Designing a minibinder against a Salmonella enterica amidohydrolase

The target is an amidohydrolase from Salmonella enterica, possibly a single domain of it: MPRNFTVSACQYIVTEINTFEDFITKVRILLNKSQGADVVIFPELFTIELFTLLKKWQERPISHLTLIDQFTDAYKQLFQQEAKERGQFIIAGSHLEQTGADRYENVAHIWGPDGEHYAHSKTHIFPAETGLVYSGRR

The starting design is a 70-residue minibinder: MKKLTKKELQFEVAKILIEDLLKFNFSGKPKDKEEYQAVLNALIKVEYLINGDPNTPSVRKFRKKYKHLA

Backbone model:
């Protein structure tokens, strides 16, 4: 018997934002569009948008991207809560976070509706070619 | 053989997708050979998990549709 299994791939567009609540709002808009999917996927390193929350971020060298680790707990709380509230498995893209003393890794996360969590650390440390994308498609 | 629950299936599929697909900000269509291969690998693994067959009609349709990227 055939199964209908749906995957929603969110087209996250990185933009300059003013607050972490702006990030939350953008995430929720995409999750609303993905309601009912079996799995929802956000893109790798989409959280580089949080770099635009740093004071004078435009003047900062790329090596400062690891400073988005200050948002790690809030990012994890957001996706854990959304997966629970929506009853969905969410691949929350990946995030550049501290995993040890002076060690930062590109960590992909899955959150599920019943407290399921899976983390997968990727070998890619910096997305030198990802750039900031301020517009795009759905 | 034990059948996965819906949530167990969702979780296992998510683990497959995280390994192969994350680096792409998908519009739903592969754009080059690298994206094609990543989507194909993920599709094969998912079809094998769900249907026990790595060469389902869905896999064959995908190969045919994007043959120009292969």
């Amino acid at each position: 018997m055939p199964r209908n299994f749906t995957v929603s791939a969110c087209q996250y567009i990185v933009t300059e934002i003013n607050t972490f609540e702006d990030f939350i709002t953008k995430v929720r808009i995409l999750l609303n569009k993905s309601q009912g999917a079996d799995v929802v996927i956000f893109p790798e390193l989409f959280t580089i948008e949080l770099f635009t929350l740093l004071k004078k971020w435009q003047e900062r060298p790329i090596s400062h991207l690891t400073l988005i680790d200050q948002f790690t707990d809030a990012y994890k709380q957001l996706f854990q809560q959304e997966a629970k509230e929506r009853g969905q498995f969410i691949i929350a893209g990946s995030h550049l976070e501290q995993t040890g003393a002076d060690r930062y890794e590109n960590v992909a996360h899955i959150w599920g509706p019943d407290g399921e969590h899976y983390a997968h650390s990727k070998t890619h440390i910096f997305p030198a070619e990802t750039g900031l994308v301020y517009s795009g498609r759905r | 053989m034990k059948k996965l629950t819906k949530k167990e299936l969702q979780f296992e599929v998510a683990k497959i997708l995280i390994e192969d697909l994350l680096k792409f900000n998908f519009s739903g269509k592969p754009k080059d050979k690298e994206e094609y291969q990543a989507v194909l690998n993920a599709l094969i693994k998912v079809e094998y998990l769900i249907n026990g067959d790595p060469n389902t009609p869905s896999v064959r349709k995908f190969r045919k549709k994007y043959k120009h990227l292969a």

All structures and binding effects described here are computed, and none is measured.

The binder lays its first helix across the target's largely hydrophobic strands. Binder F11, A14, L17 and I18 cover a patch that includes target V7, V39, F89, I91 and I110, while binder L9 and V13 lean on target F5. Binder K7 forms a salt bridge with target D114, and binder Q10 hydrogen-bonds to target D38. In the loop after the helix, L22 and N25 hydrogen-bond to the target backbone at E44 and Y12, respectively. Each round mutates the reference, meaning the best design so far, and is compared with it.

Round 1. K7R+I50V comes out ahead in the prediction and becomes the reference. Binder R7 keeps the salt bridge with target D114 and still rests on F89 and P113. In the binder's second helix, V50 meets target R3, where isoleucine only grazed F5. Binder N51 also gains target P2, while binder I18 loses H120. The second helix may sit better, but neither mutation can be credited separately.

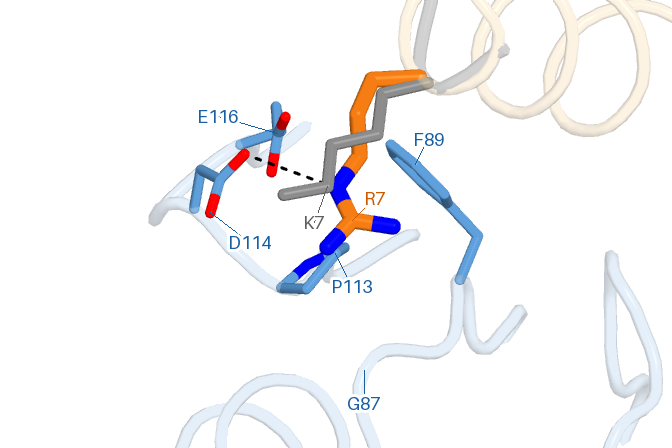
Binder K7R, with the old side chain gray and the new one orange, near target F89, P113 and D114 in blue. These views use one predicted model apiece and draw its polar contacts as dashes; the text goes by what most predictions agree on, which may be fewer bonds.

Round 2. L9I+Q10R+F26A underperforms badly in silico. In the reference, binder L9 touches target R3 and F5, binder Q10 hydrogen-bonds to D38, and binder F26 lies against A9. The variant has no reliable placement on the target, so its contacts cannot show which change does the harm.

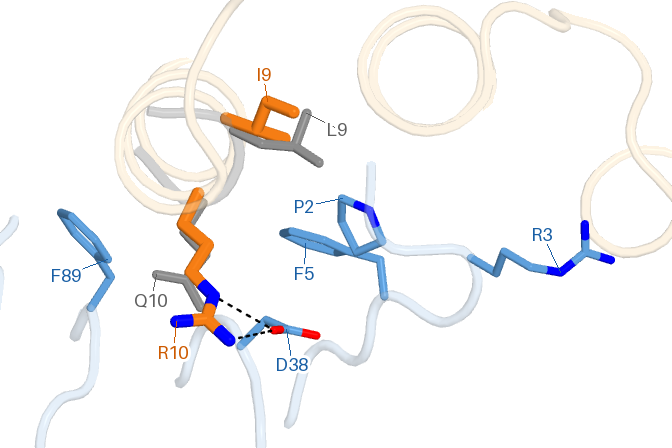
Binder Q10R and L9I with target R3, F5, D38 and F89.

Round 3. With F11H+L17A, predicted affinity decreases sharply. Binder F11 normally nestles among target F89, I110, E116 and Y118, and binder L17 covers target V7 and I41. No dependable pose emerges. Histidine is more polar and alanine much shorter, so a loss of hydrophobic packing is a likely cause.

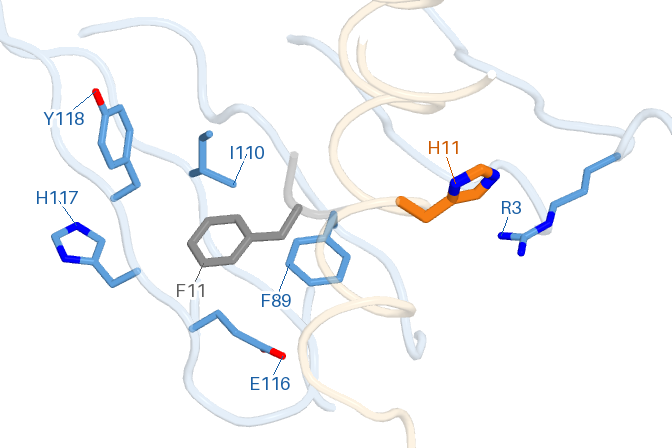
Binder F11H, overlaid on the reference pose, with target F89, I110, E116 and Y118.

Round 4. Q10K is computed to be unfavorable. The binder's lysine stays against target F5 and F89 and turns the hydrogen bond with D38 into a salt bridge. Elsewhere, binder L17 gains target I91, but binder L9 loses F5. That loss may matter, and a new salt bridge need not repay the cost of drawing charged groups out of water.

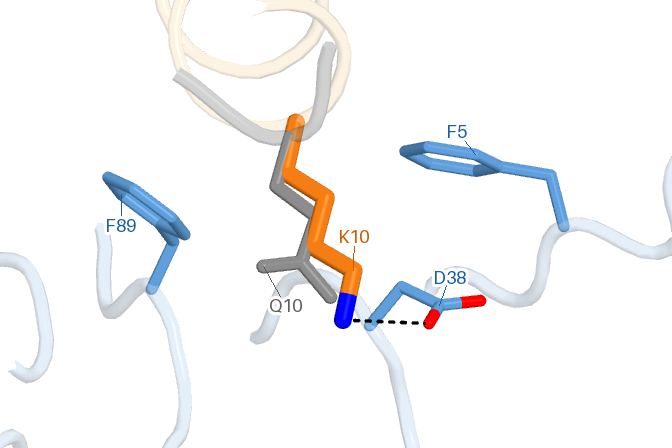
Binder Q10K beside target F5, D38 and F89.

Round 5. L22F+N51Y leaves predicted binding essentially unchanged and is not carried forward. Binder F22 keeps leucine's contacts with target E44 and G93 and adds S94 and A108. Binder Y51 trades a contact with target P2 for a hydrogen bond to the F5 backbone. The first helix gains contacts too, so the fuller interface does not explain the flat result.

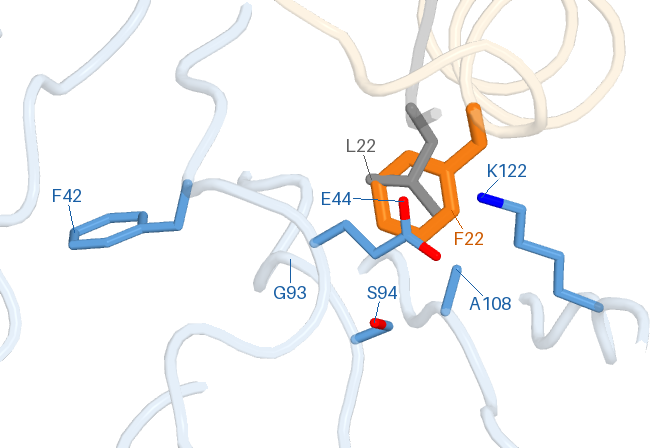
Binder L22F among target E44, G93, S94 and A108.

Round 6. F11Y+L17E comes out far behind in the prediction, with no trustworthy pose. Binder position 11 gains a hydroxyl near target F89 and Y118, and position 17 brings a charge to target V7 and I41. Burying a carboxylate among hydrocarbon side chains is usually costly, although the tyrosine may contribute as well.

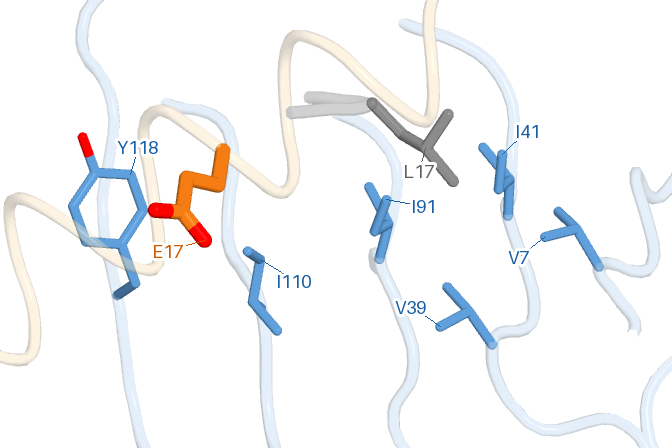
Binder L17E, overlaid on the reference pose, with target V7, V39, I41 and I91.

Round 7. For K6I+V13Y, predicted binding is greatly reduced. In the reference, binder K6 only brushes target D38, and binder V13 sits against F5. Tyrosine may be too bulky for valine's place, but the variant's position is too uncertain to confirm that or to clear K6I.

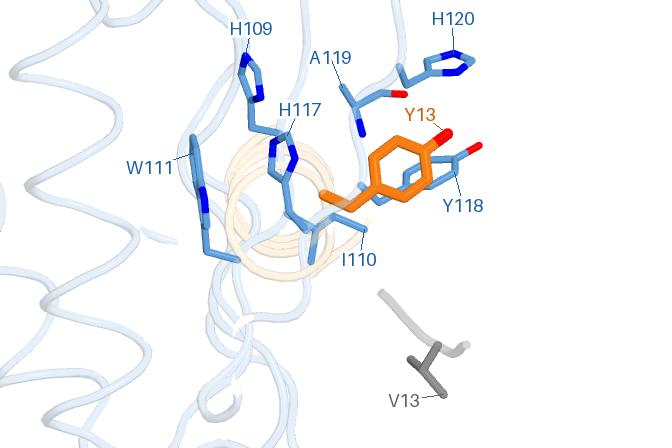
Binder V13Y, overlaid on the reference pose, with target I110, W111 and Y118.

Round 8. R7E is computed to be strongly unfavorable. Binder R7 lies along target F89 and P113 and pairs with D114, whereas the glutamate variant finds no convincing pose. Since lysine and arginine both make this salt bridge, the likely explanation is that reversing the charge turns attraction into repulsion.

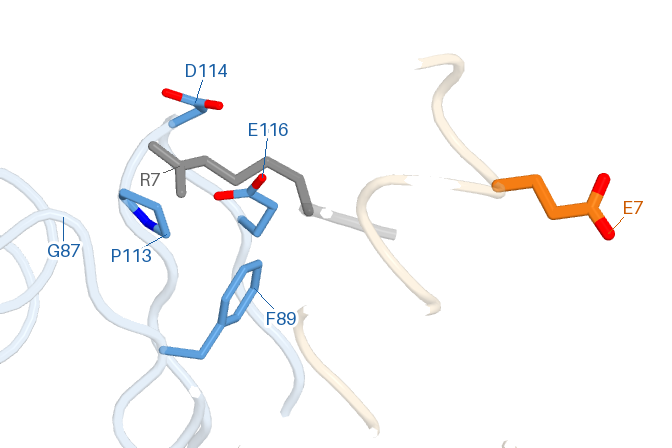
Binder R7E, overlaid on the reference pose, near target F89, D114 and E116.

Round 9. With I18A, predicted affinity increases, and this design becomes the reference. Binder I18 reaches target I91, A108, H109, I110 and Y118, of which alanine keeps only I91 and I110. However, binder K15 now meets target I110, and binder E19 meets Y118 and H120. The smaller side chain may let the surrounding helix settle more closely onto the strands.

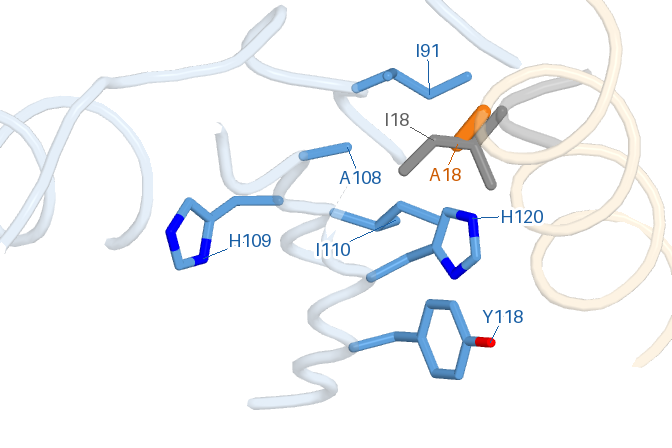
Binder I18A facing target I91, A108, I110 and Y118.

Round 10. V13Y+L22M+S27W underperforms by a wide margin in silico. Binder Y13 still touches target F5, and the new tryptophan reaches target V14 and F46, where serine had no stable partner. Yet the binder shifts. Its M22 retains only target E44, giving up I41, P43, G93 and A108, while its L9 leaves R3 and F5 and its V50 leaves R3. The added bulk seems to come at the expense of the existing fit.

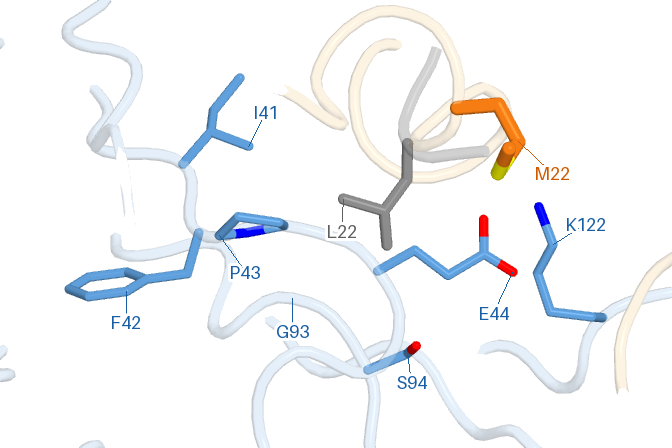
Binder L22M with target I41, P43, E44 and G93.

Round 11. Q10K+L22Q+S58R improves predicted binding, and all three mutations enter the reference. Binder Q22 stays near leucine's site and hydrogen-bonds to target K122 and the G93 backbone, alongside a backbone-to-backbone bond with E44. Its amide appears to suit polar groups that leucine's side chain cannot satisfy. In the binder's third helix, R58 bonds to the backbone of target F5, where serine made no lasting contact. Binder K10 again pairs with target D38. Binder L17 and L21 gain target V39 and I41, respectively, though some contacts elsewhere lapse. Because Q10K alone is unfavorable in round 4, its companions may supply the gain, or the changed surroundings may suit lysine better.

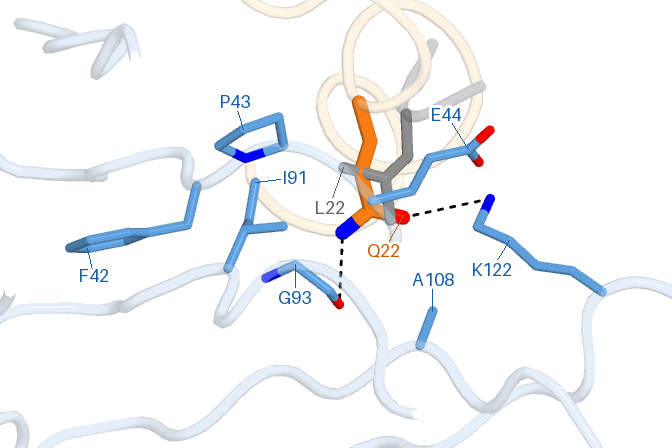
Binder L22Q among target P43, E44, G93 and K122.

Round 12. N25Q comes out far behind in the prediction. Binder N25 fits against target Q11, Y12 and P43 and hydrogen-bonds to the Y12 backbone, but the variant cannot be placed with confidence. Glutamine offers the same amide one methylene farther out, which suggests that reach matters here.

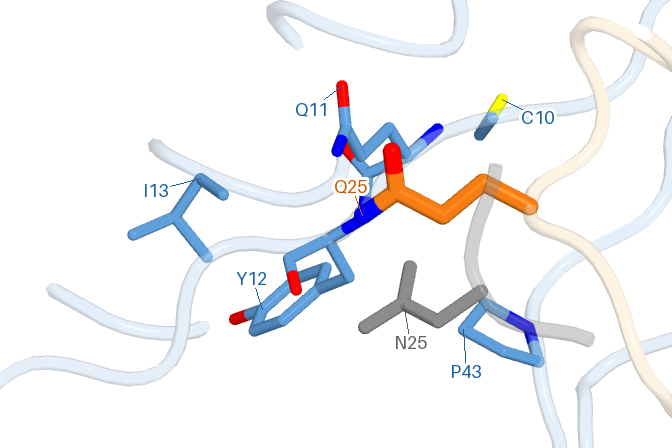
Binder N25Q, overlaid on the reference pose, beside target Q11, Y12 and P43.

Round 13. With K10L+N25I+G28F, predicted affinity decreases steeply, and no clear pose remains. The mutations remove the binder's charge facing target D38 and its amide near target Y12. They also put a large ring on a flexible loop glycine that only skims target A9. Any of these could be responsible.

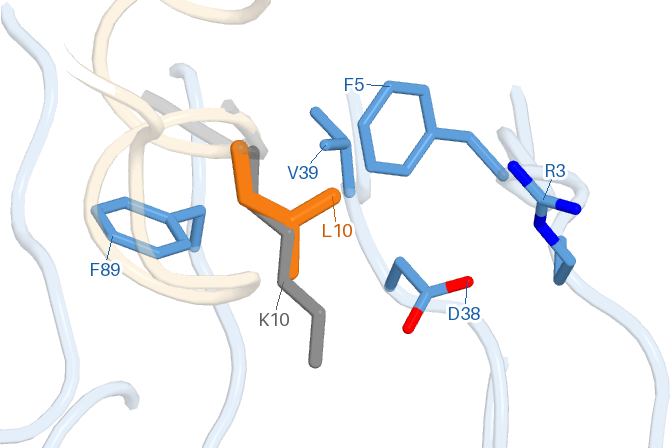
Binder K10L near target F5, D38 and F89.

Round 14. L9D+F26Y+R58E is computed to be highly unfavorable. In the reference, binder L9 rests on target F5, binder R58 bonds to that residue's backbone, and binder F26 lightly touches target A9, C10 and Q11. The variant lacks a reliable pose. Its carboxylates would plausibly spoil both the packing and the hydrogen bond at F5, though the effect of F26Y cannot be separated.

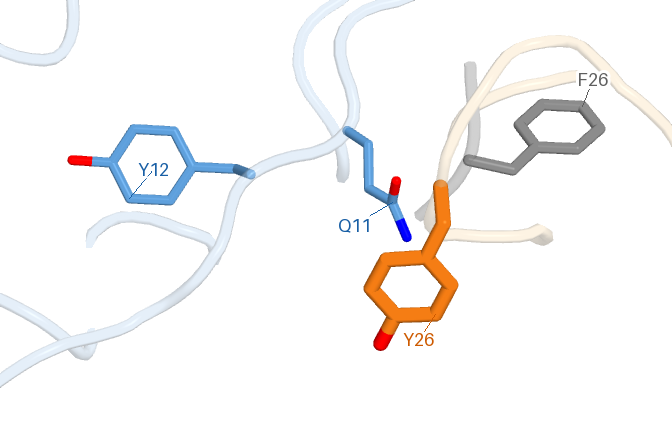
Binder F26Y, overlaid on the reference pose, with target Q11 and Y12.

Round 15. F11E greatly reduces predicted binding. The binder loses the ring that lies among target F89, I110, E116 and Y118, and no credible placement results. Glutamate probably covers this patch poorly and may repel E116. With the histidine and tyrosine variants also behind, albeit in combinations, the site appears to prefer a nonpolar ring.

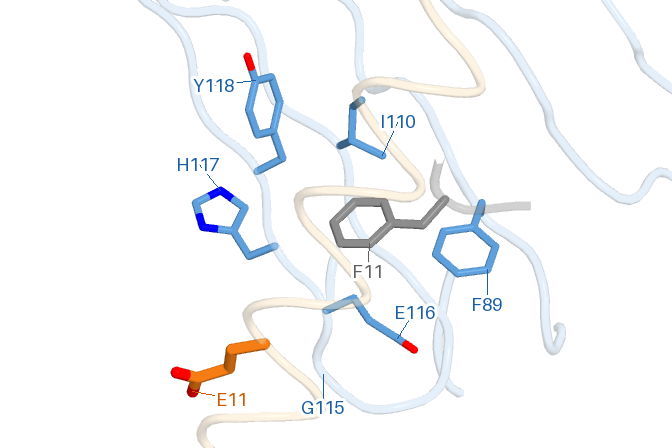
Binder F11E, overlaid on the reference pose, among target F89, I110, E116 and Y118.

Round 16. K10I underperforms severely in silico, so the reference stands. Binder I10 still touches target D38 and F89 but loses both the salt bridge and the contact with F5. A short, branched hydrocarbon probably leaves D38 without the polar partner that glutamine or lysine provides.

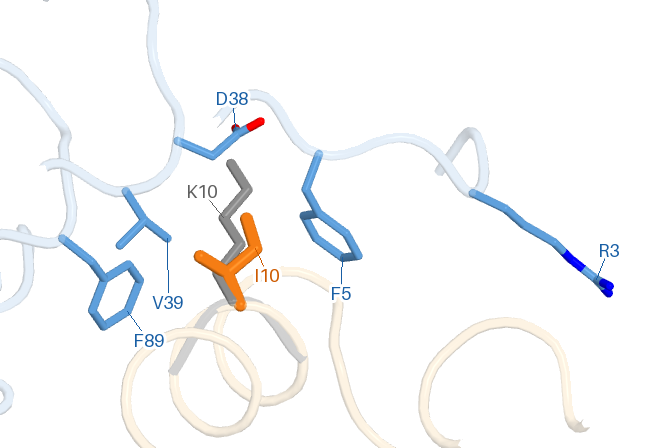
Binder K10I with target F5, D38 and F89.

The best design overall is that of round 11, which carries K7R+Q10K+I18A+L22Q+I50V+S58R. It comes out far ahead of the start in the prediction, and its interface is modelled with confidence.

Its sequence is: MKKLTKRELKFEVAKILAEDLQKFNFSGKPKDKEEYQAVLNALIKVEYLVNGDPNTPRVRKFRKKYKHLA

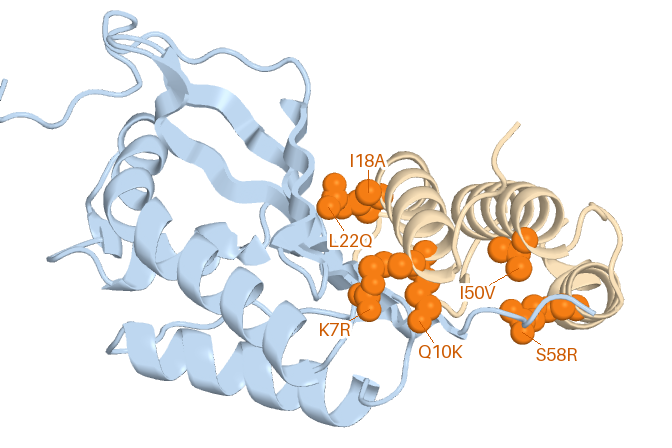
The whole final complex, with the target pale blue, the binder pale orange and the side chains that differ from the start as orange spheres.

The predictions favor a binder whose first helix presents a hydrophobic face to the target's strands. That means phenylalanine at binder position 11 against target F89, I110 and Y118, and alanine rather than isoleucine at 18, near the small A14. Combined mutations also suggest keeping binder L17 over target V7, V39 and I41, and binder L9 and V13 against F5.

Around that face, the predictions favor well-placed polar groups: a positive charge at binder position 7 for target D114, glutamine or lysine at 10 for D38, and asparagine at 25 for the Y12 backbone. Binder Q22, V50 and R58 belong to favorable combinations, though none is tested alone. The changes to avoid are acidic residues at 7 and 11, and probably at 9, 17 and 58, along with an aliphatic residue at 10, a longer amide at 25 and, less certainly, a bulky ring at 13.